# Fitting a helical minibinder to a thiaminase-2/PQQC domain protein

How does a small protein grip a surface that is part grease and part charge? The site considered here, on a thiaminase-2/PQQC domain-containing protein from Actinomycetes, is mostly helical, with alanines, valines and a tyrosine lying among acidic and basic side chains. A binder has to cover the nonpolar surface while leaving the charged groups either a partner or access to water.

The target sequence is: MTDTAPRAADTTADPGAARPSITRLVRGRIDEVAAGWIDLPVLRGIADGTLDRAVFRNYLEQDFLYIAYYARIYVRLAAAATDDELVERFVKLASAIYSTELDHHRRASAPFGCDFESATPSTELGDYLDFFEEIKGDAADTLVGMTPCIYGYGVALSQLRAAATGDGEYATWLRIYSGDEYEAAMERHLALLDDLDITPERALELTDRALGLERAFWNQRPRT

The starting design, a 63-residue minibinder, is: SDDDVAGLSSEEWQALLGERLDAYSAFGEENEDDLDDPDIKAERRAMLGYAAAIIMAYQNRRR

Folding the sequences together gives this model.
């Protein structure tokens, strides 16, 4: 028998191999982890139309706050950048997320009676925002840590659209909440990742932390 | 300036931001052969700065 699998000590497999692109690495980890999110109670409830409206309303209110904060991250990155091309890319990302995505979010959420103006951060949102504050001193860390939101949300929506049937208000929400500008913003964000000065190990660490925060965000419930 | 967004509706704010980004794009196209000229770069950077300031000012009024 000569089919011995390579062991961890086989260094001949490492030399000369191109490092995986940060984009492929981060996307692959998100695809792998997010594949299980359809089994979370909130996502199952959206897909089959049984989710408690108060739970979904809370999610929508928290997501509105999150999207606004997310756009602000891009504005801060633009203010710190010295490369004119990066300044332009960050301003356009901020604009796409804040002006277009929030408008789509408001329209799609209208049937649920949200009070976006009175909403305050939940524990789950606060933990996510604390993560971004922790890493904000490094643009590469920040951009990688942002990726599970912008890319993973699309993965979750794709799973929901494949699973959802019928004409209920959650199915209607899924059909309304979509936009070419969101997808374009996602691609613009992903295009930044291969140019970052970051190790694959650090990128995966940040991706995994943000994936945990994303999962908790999807699974949150209203306080009182 | 921050005063430019005071009192604007969401729709008016979106139109202002869109107009500013369209102006930025048009300026770049009109000057595509001179994008490395320091005066052109400075103007393009100022246009982007104004757009960013509009976003921040609008976000701040929603606190």
């Amino acid at each position: 028998m000569t089919d011995t699998a390579p062991r961890a000590a086989d260094t001949t497999a490492d030399p000369g191999a191109a490092r995986p692109s940060i984009t492929r690495l981060v996307r692959g980890r998100i695809d792998e982890v997010a594949a299980g999110w359809i089994d979370l109670p909130v996502l199952r409830g959206i897909a089959d139309g049984t989710l408690d409206r108060a739970v979904f309303r809370n999610y929508l209110e928290q997501d509105f706050l999150y999207i606004a904060y997310y756009a602000r991250i891009y504005v801060r990155l633009a203010a710190a950048a010295t490369d004119d091309e990066l300044v332009e890319r960050f301003v356009k990302l901020a604009s796409a997320i804040y002006s277009t995505e929030l408008d789509h979010h408001r329209r799609a959420s209208a049937p649920f009676g949200c009070d976006f103006e009175s909403a305050t951060p939940s524990t789950e949102l606060g933990d996510y925002l604390d993560f971004f504050e922790e890493i904000k001193g490094d643009a590469a860390d920040t951009l990688v840590g942002m990726t599970p939101c912008i890319y993973g949300y699309g993965v979750a929506l794709s799973q929901l659209r494949a699973a959802a049937t019928g004409d209920g208000e959650y199915a209607t929400w899924l059909r309304i909440y979509s936009g070419d500008e969101y997808e374009a913003a996602m691609e613009r964000h992903l295009a930044l990742l291969d140019d970052l000065d970051i190790t694959p190990e650090r990128a995966l660490e940040l991706t995994d932390r943000a994936l945990g925060l994303e999962r908790a965000f999807w699974n949150q419930r209203p306080r009182t | 300036s921050d005063d430019d967004v005071a009192g604007l509706s969401s729709e008016e704010w979106q139109a202002l931001l869109g107009e500013r980004l369209d102006a930025y794009s048009a300026f770049g196209e009109e000057n595509e052969d001179d994008l490395d000229d320091p005066d052109i770069k400075a103007e393009r950077r100022a246009m982007l700065g104004y757009a960013a300031a509009i976003i921040m000012a609008y976000q701040n009024r929603r606190r």

All structures and effects described here come from computation, and none from experiment. Each mutant is built on the best design so far, the incumbent, and compared with it.

## 1. Tyr58Val

Tyr58Val, in the binder's second helix, is predicted to be neutral. The original tyrosine rests against the target's Tyr98, a pairing of aromatic rings that valine cannot reproduce. The mutant cannot be placed on the target with confidence, so the contacts do not explain why losing the ring makes so little difference. The incumbent keeps Tyr58.

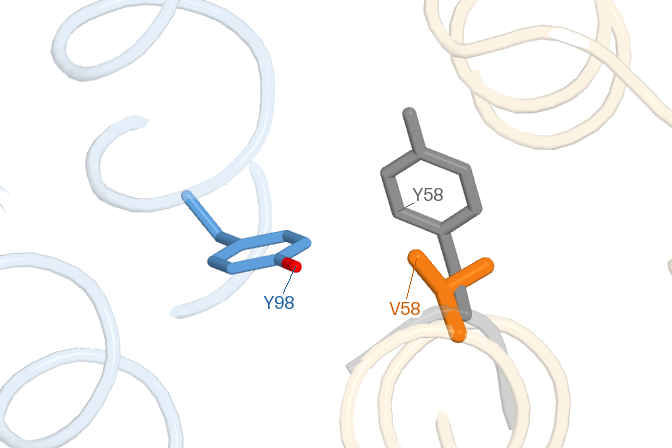
Tyr58Val beside the target's Tyr98, with the old side chain in gray, the new one in orange and the target residue in blue. Dashes in these pictures mark polar contacts in a single prediction; a bond that most other predictions lack is treated as absent in the text.

## 2. Arg45His

Arg45His, also in the second helix, gives a predicted loss. Arginine here forms a salt bridge with the target's Asp84, hydrogen bonds to the backbone of its Ala81 and lies against its Val87. Histidine is shorter and mostly uncharged at neutral pH, so it probably cannot do the same work, although the mutant's bound arrangement is uncertain. Arg45 stays.

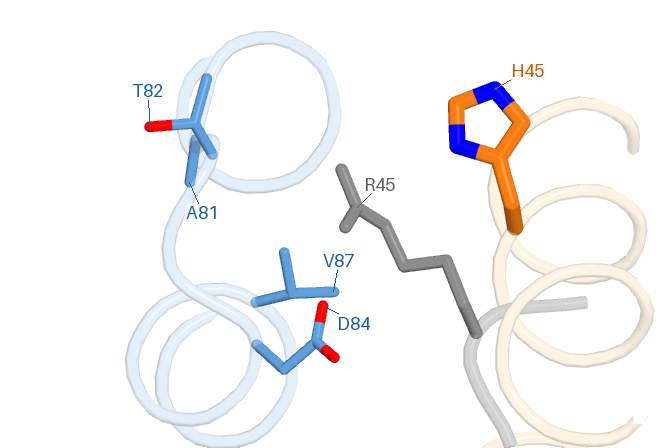
Arg45His with the target's Ala81, Thr82, Asp84 and Val87.

## 3. Gln14Leu

The first-helix mutation Gln14Leu is computed to be unfavorable. The glutamine amide hydrogen bonds to the backbone of the target's Ser99, and leucine has no polar group to offer in its place. That is a plausible cause, though no reliable model of the mutant complex supports it. Gln14 is retained.

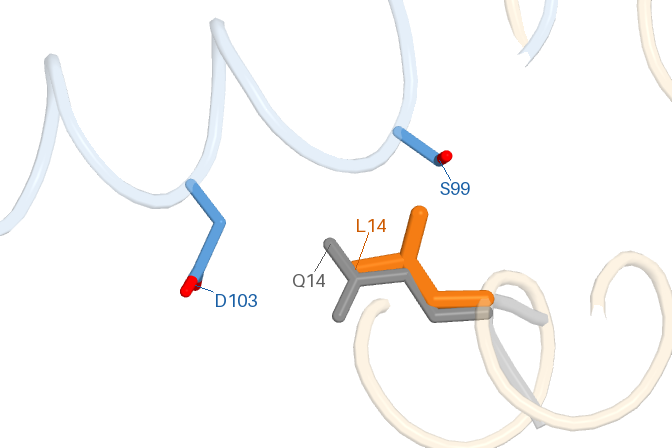
Gln14Leu, laid onto the incumbent's pose, with the target's Ser99 and Asp103.

## 4. Trp13Phe and Gln59Tyr

Together, Trp13Phe and Gln59Tyr are predicted to be neutral. Both original residues touch the target's Tyr98, Trp13 from the first helix and Gln59 from the second, and the glutamine also hydrogen bonds to the backbone of the target's Ala68. Where the new rings would sit is unclear. A neutral pair can mean either harmless mutations or opposing effects that cancel. Neither is carried forward from this mutant.

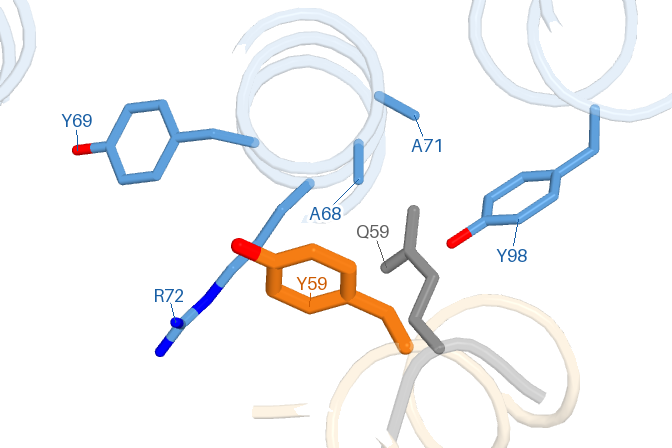
Gln59Tyr with the target's Ala68, Tyr69, Ala71, Arg72 and Tyr98.

## 5. Leu21Val

Leu21Val, in the first helix, is predicted to destabilize the complex. Leucine only grazes the target's Val91 and Ser95, and the mutant has no dependable placement, so the contacts explain little. Valine's shorter reach or its lower tendency to form helices may be responsible. The starting design remains the incumbent.

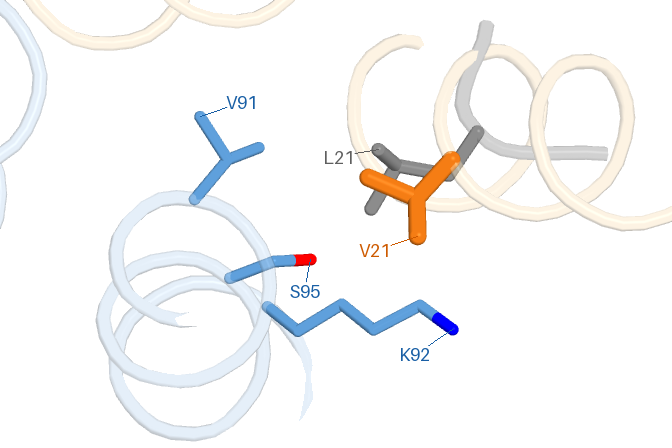
Leu21Val near the target's Val91, Lys92 and Ser95.

## 6. Ser10Asp and Gly49Met

Combining Ser10Asp with Gly49Met brings a large predicted gain. Neither original residue has a lasting contact with the target. Now Asp10, in the first helix, forms a salt bridge with the target's Arg106, while Met49, in the second, settles against the target's Ala79. Replacing a flexible glycine may also steady the helix.

Other contacts shift. The binder's Ala52 meets the target's Val75, and its Gln59 hydrogen bonds to the target's Arg72. Its Arg45 trades the target's Asp84 and Val87 for a hydrogen bond to the Ala79 backbone, and its Arg44 loses a salt bridge with the target's Glu88. The credit cannot be divided between the mutations, and both enter the new incumbent.

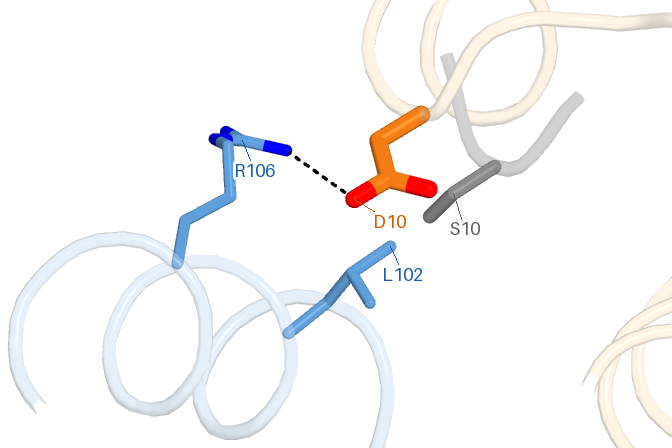
Ser10Asp with the target's Leu102 and Arg106.

## 7. Trp13Phe

On its own, Trp13Phe is predicted to stabilize the complex greatly. Phenylalanine leans on the target's Tyr98 just as tryptophan does, and the differences appear elsewhere. The binder's Gln59 gains a hydrogen bond to that tyrosine, its Arg45 returns from the target's Ala79 backbone to the Asp84 salt bridge, and its Ile55 shifts from the target's Ser95 to Val75.

The smaller ring may let the helices seat better around the tyrosine. If so, the benefit is hidden in mutant 4, perhaps because Gln59Tyr offsets it or because it depends on the mutations added since. Phe13 joins the incumbent.

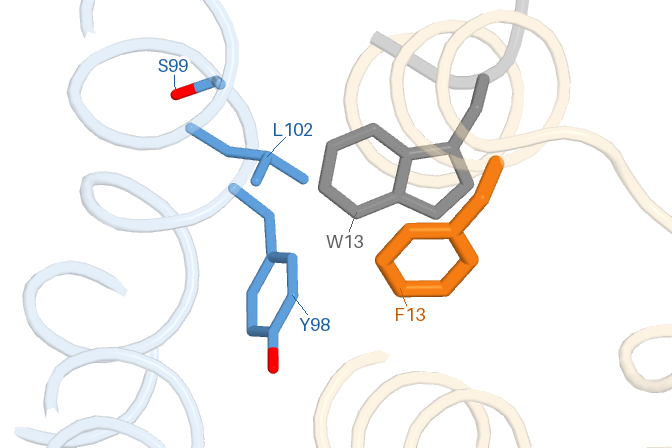
Trp13Phe with the target's Tyr98, Ser99 and Leu102.

## 8. Arg20Gln

Arg20Gln leaves predicted binding essentially unchanged. Neither side chain engages the target consistently from this first-helix position, which suggests that the positive charge contributes little to the interface. The incumbent keeps Arg20.

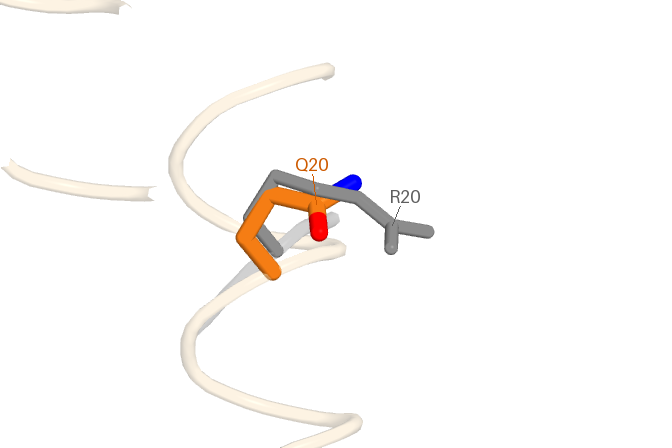
Arg20Gln, with no target residue close enough to be drawn.

## 9. Tyr58Leu

Tyr58Leu is computed to be strongly unfavorable. Leucine still touches the target's Tyr98, but the neighboring binder residue, Gln59, loses its hydrogen bond to that tyrosine. The binder's Ile55 picks up a contact with the target's Ser95.

Why should this matter when valine is tolerated in mutant 1? One possibility is that the binder's ring supports an arrangement around the target's Tyr98, including this hydrogen bond, that the starting design lacks. The same position could then matter more in one background than in another. Tyr58 stays.

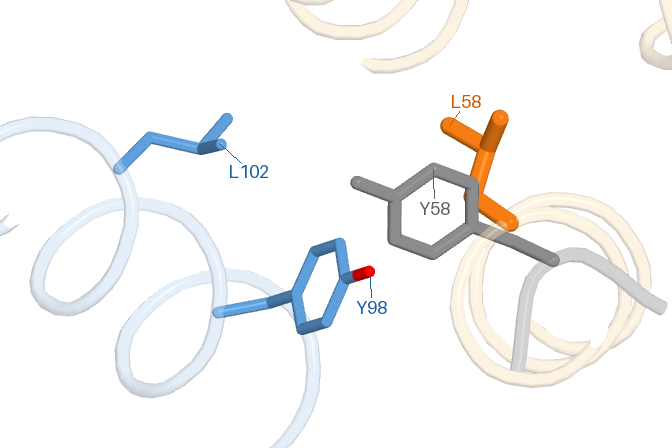
Tyr58Leu with the target's Tyr98 and Leu102.

## 10. Leu17Pro

A predicted loss follows from Leu17Pro in the first helix. Leucine lies against the target's Ser95, whereas proline contacts its Tyr98. The binder's Leu21 now reaches the target's Lys92, and its Gln59 gives up both packing and hydrogen bonding with the target's Tyr98. Proline lacks the backbone NH that a helix relies on, so a local distortion may be spreading across the interface. The mutation is dropped.

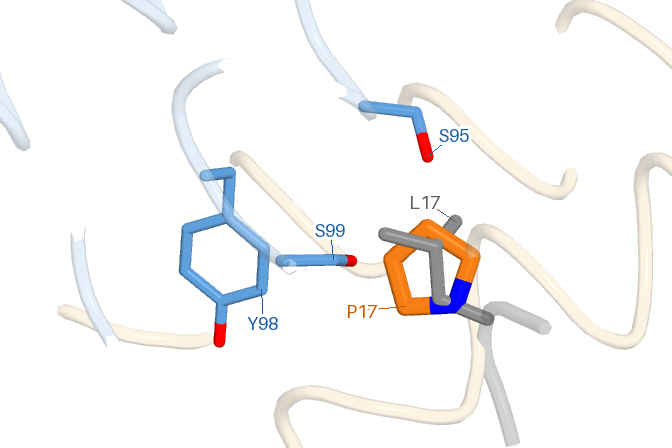
Leu17Pro with the target's Ser95, Tyr98 and Ser99.

## 11. Ser1Val

Ser1Val is predicted to be beneficial. The position lies in the loop at the binder's N-terminus, where neither serine nor valine makes a persistent contact with the target, so the contacts leave this gain unexplained. Val1 is carried forward in the new incumbent.

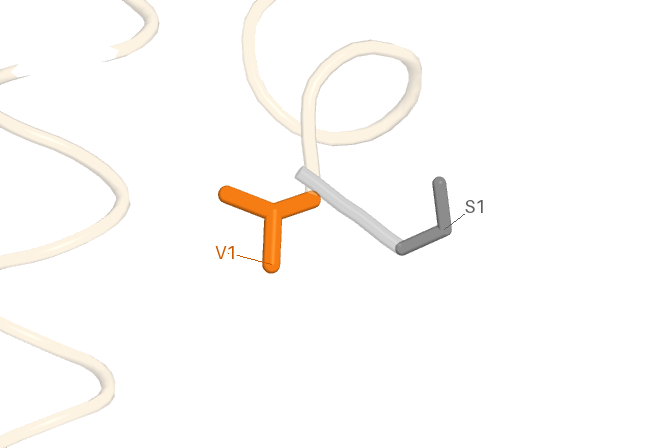
Ser1Val, with no target residue near enough to appear.

## 12. Ala52Thr

Ala52Thr, in the second helix, produces a large predicted loss. Alanine's methyl group fits against the target's Val75. Threonine, although bigger, only brushes the target's Val75, Ala78 and Val91, and the salt bridge between the binder's Lys41 and the target's Asp84 disappears. The likely reading is that this close, nonpolar spot has little room for a branched side chain and no good partner for a hydroxyl. Ala52 is retained.

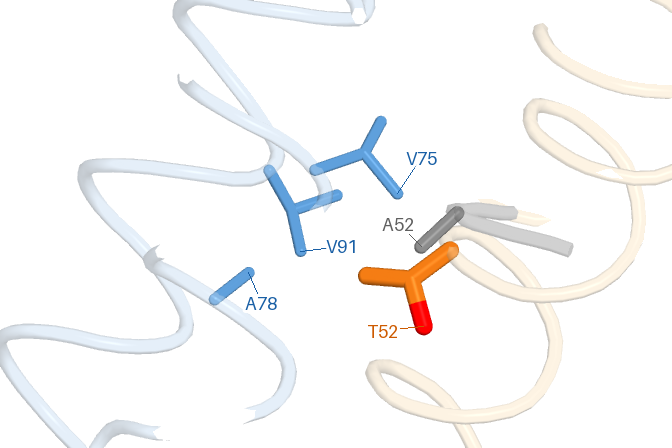
Ala52Thr among the target's Val75, Ala78 and Val91.

## 13. Glu11Val

The computed effect of Glu11Val is neutral. This first-helix glutamate makes only glancing contact with the target's Arg106, and valine has no regular partner on the target. Opposite charges near each other at a wet surface need not contribute much, which may be the case here. The incumbent is unchanged.

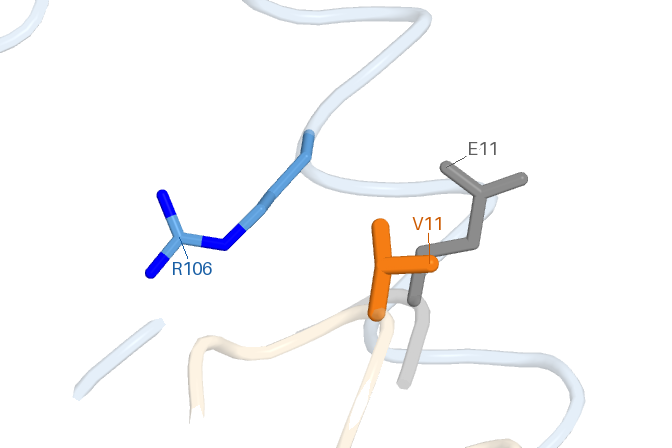
Glu11Val near the target's Arg106.

## 14. Gln59Trp and Arg63Asn

The pair Gln59Trp and Arg63Asn is predicted to be strongly deleterious. In the incumbent, Gln59 nestles among the target's Ala68, Arg72 and Tyr98, hydrogen bonding to the alanine's backbone and to both other residues. Tryptophan spreads over the target's Phe64, Ile67, Ala68 and Tyr98 but makes none of those bonds. The binder's Gln14 also loses its hydrogen bond to the backbone of the target's Tyr98.

At the binder's C-terminus, Arg63 only skims the target's Glu117, and asparagine is similarly loose against the target's Phe64, Ala68 and Arg72. The lost hydrogen bonds seem the likelier cause, but the mutations are not tested separately. Neither is kept.

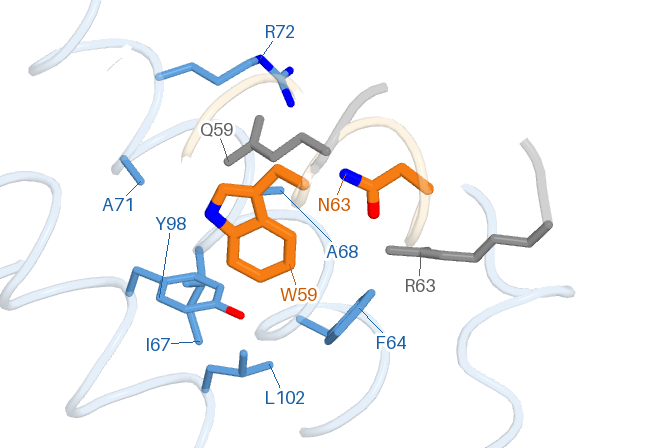
Gln59Trp and Arg63Asn with target residues including Phe64, Ile67, Ala68, Arg72 and Tyr98.

## 15. Lys41Arg and Gln59Phe

Lys41Arg with Gln59Phe, both in the second helix, is predicted to destabilize the complex severely. Arginine preserves lysine's salt bridge with the target's Asp84. Phenylalanine rests on the target's Ala68, Ala71 and Tyr98 without glutamine's hydrogen bonds. Meanwhile the target's Tyr98 loses its backbone bond to the binder's Gln14 and its packing with the binder's Ile55, and the binder's Arg63 comes close to the like charge of the target's Arg72.

Suspicion again falls on position 59, although a cost from Lys41Arg cannot be excluded. The incumbent stands.

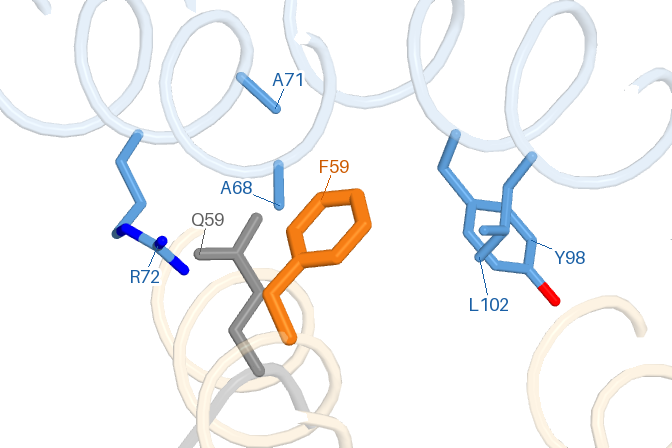
Gln59Phe with the target's Ala68, Ala71, Arg72, Tyr98 and Leu102.

## 16. Tyr24Asn and Gln59Ile

Making Tyr24Asn and Gln59Ile together is computed to be unfavorable. Tyr24, in the first helix, both lies against the target's Glu88 and hydrogen bonds to it, while the shorter asparagine hardly reaches it. Isoleucine keeps contact with the target's Arg72 and Tyr98, but its side chain cannot hydrogen bond.

The binder's Phe13 and Gln14 also lose their respective packing and backbone bond with the target's Tyr98. Its Lys41 parts from the target's Asp84, and its Arg62 approaches the target's similarly charged Arg106. Either mutation could contribute, and both are discarded.

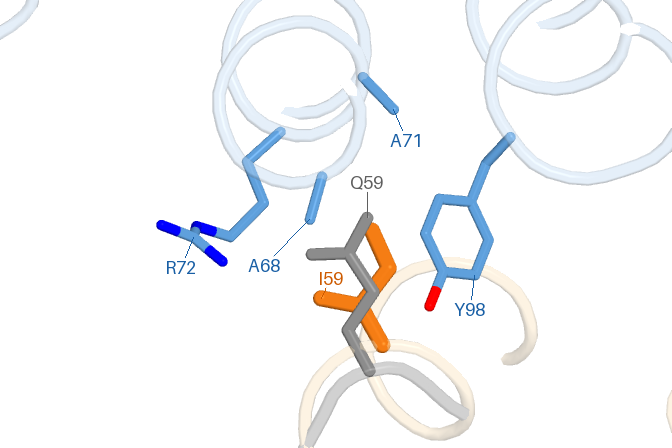
Gln59Ile with the target's Ala68, Ala71, Arg72 and Tyr98.

## What this target wants from a binder

The best design is mutant 11, which carries Ser1Val, Ser10Asp, Trp13Phe and Gly49Met and shows a large predicted gain over the start, with a confidently modelled interface.

Its sequence is: VDDDVAGLSDEEFQALLGERLDAYSAFGEENEDDLDDPDIKAERRAMLMYAAAIIMAYQNRRR

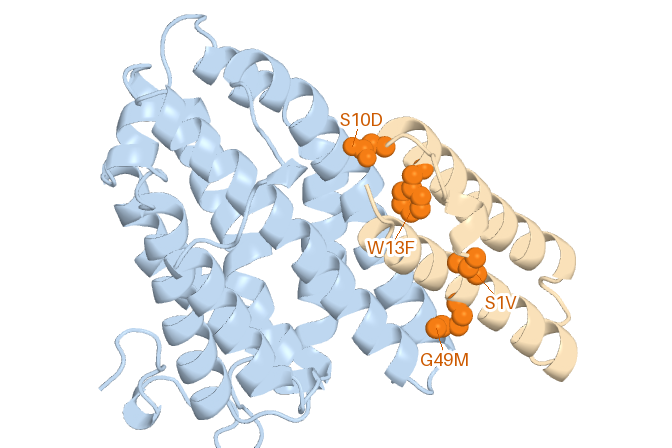
The whole final complex, with the target in pale blue, the binder in pale orange and the side chains that differ from the start as orange spheres.

The predictions favor surrounding the target's Tyr98 with a mix of rings and amides. On the binder, that means phenylalanine at 13 and tyrosine at 58 for packing, with glutamines at 14 and 59 for hydrogen bonds. The case for Gln59 rests on its contacts and on double mutants alone.

Along the binder's second helix, the favored design presents nonpolar Leu48, Met49, Ala52, Ile55 and Met56 to the target's valines and alanines, and position 52 appears to need a small side chain. Leucines at 17 and 21 are preferred in the first helix. Met49 and Asp10 are favorable as a pair, though in the final model Asp10 lies against the target's Leu102, so its earlier salt bridge should not be assumed essential.

For the target's acidic residues, the predictions favor long polar partners: the binder's Lys41 and Arg45 for Asp84, and its Tyr24 for Glu88. They argue against histidine at binder position 45, proline at 17, threonine at 52, leucine at 58, and exchanging the interface glutamines for side chains that offer only packing.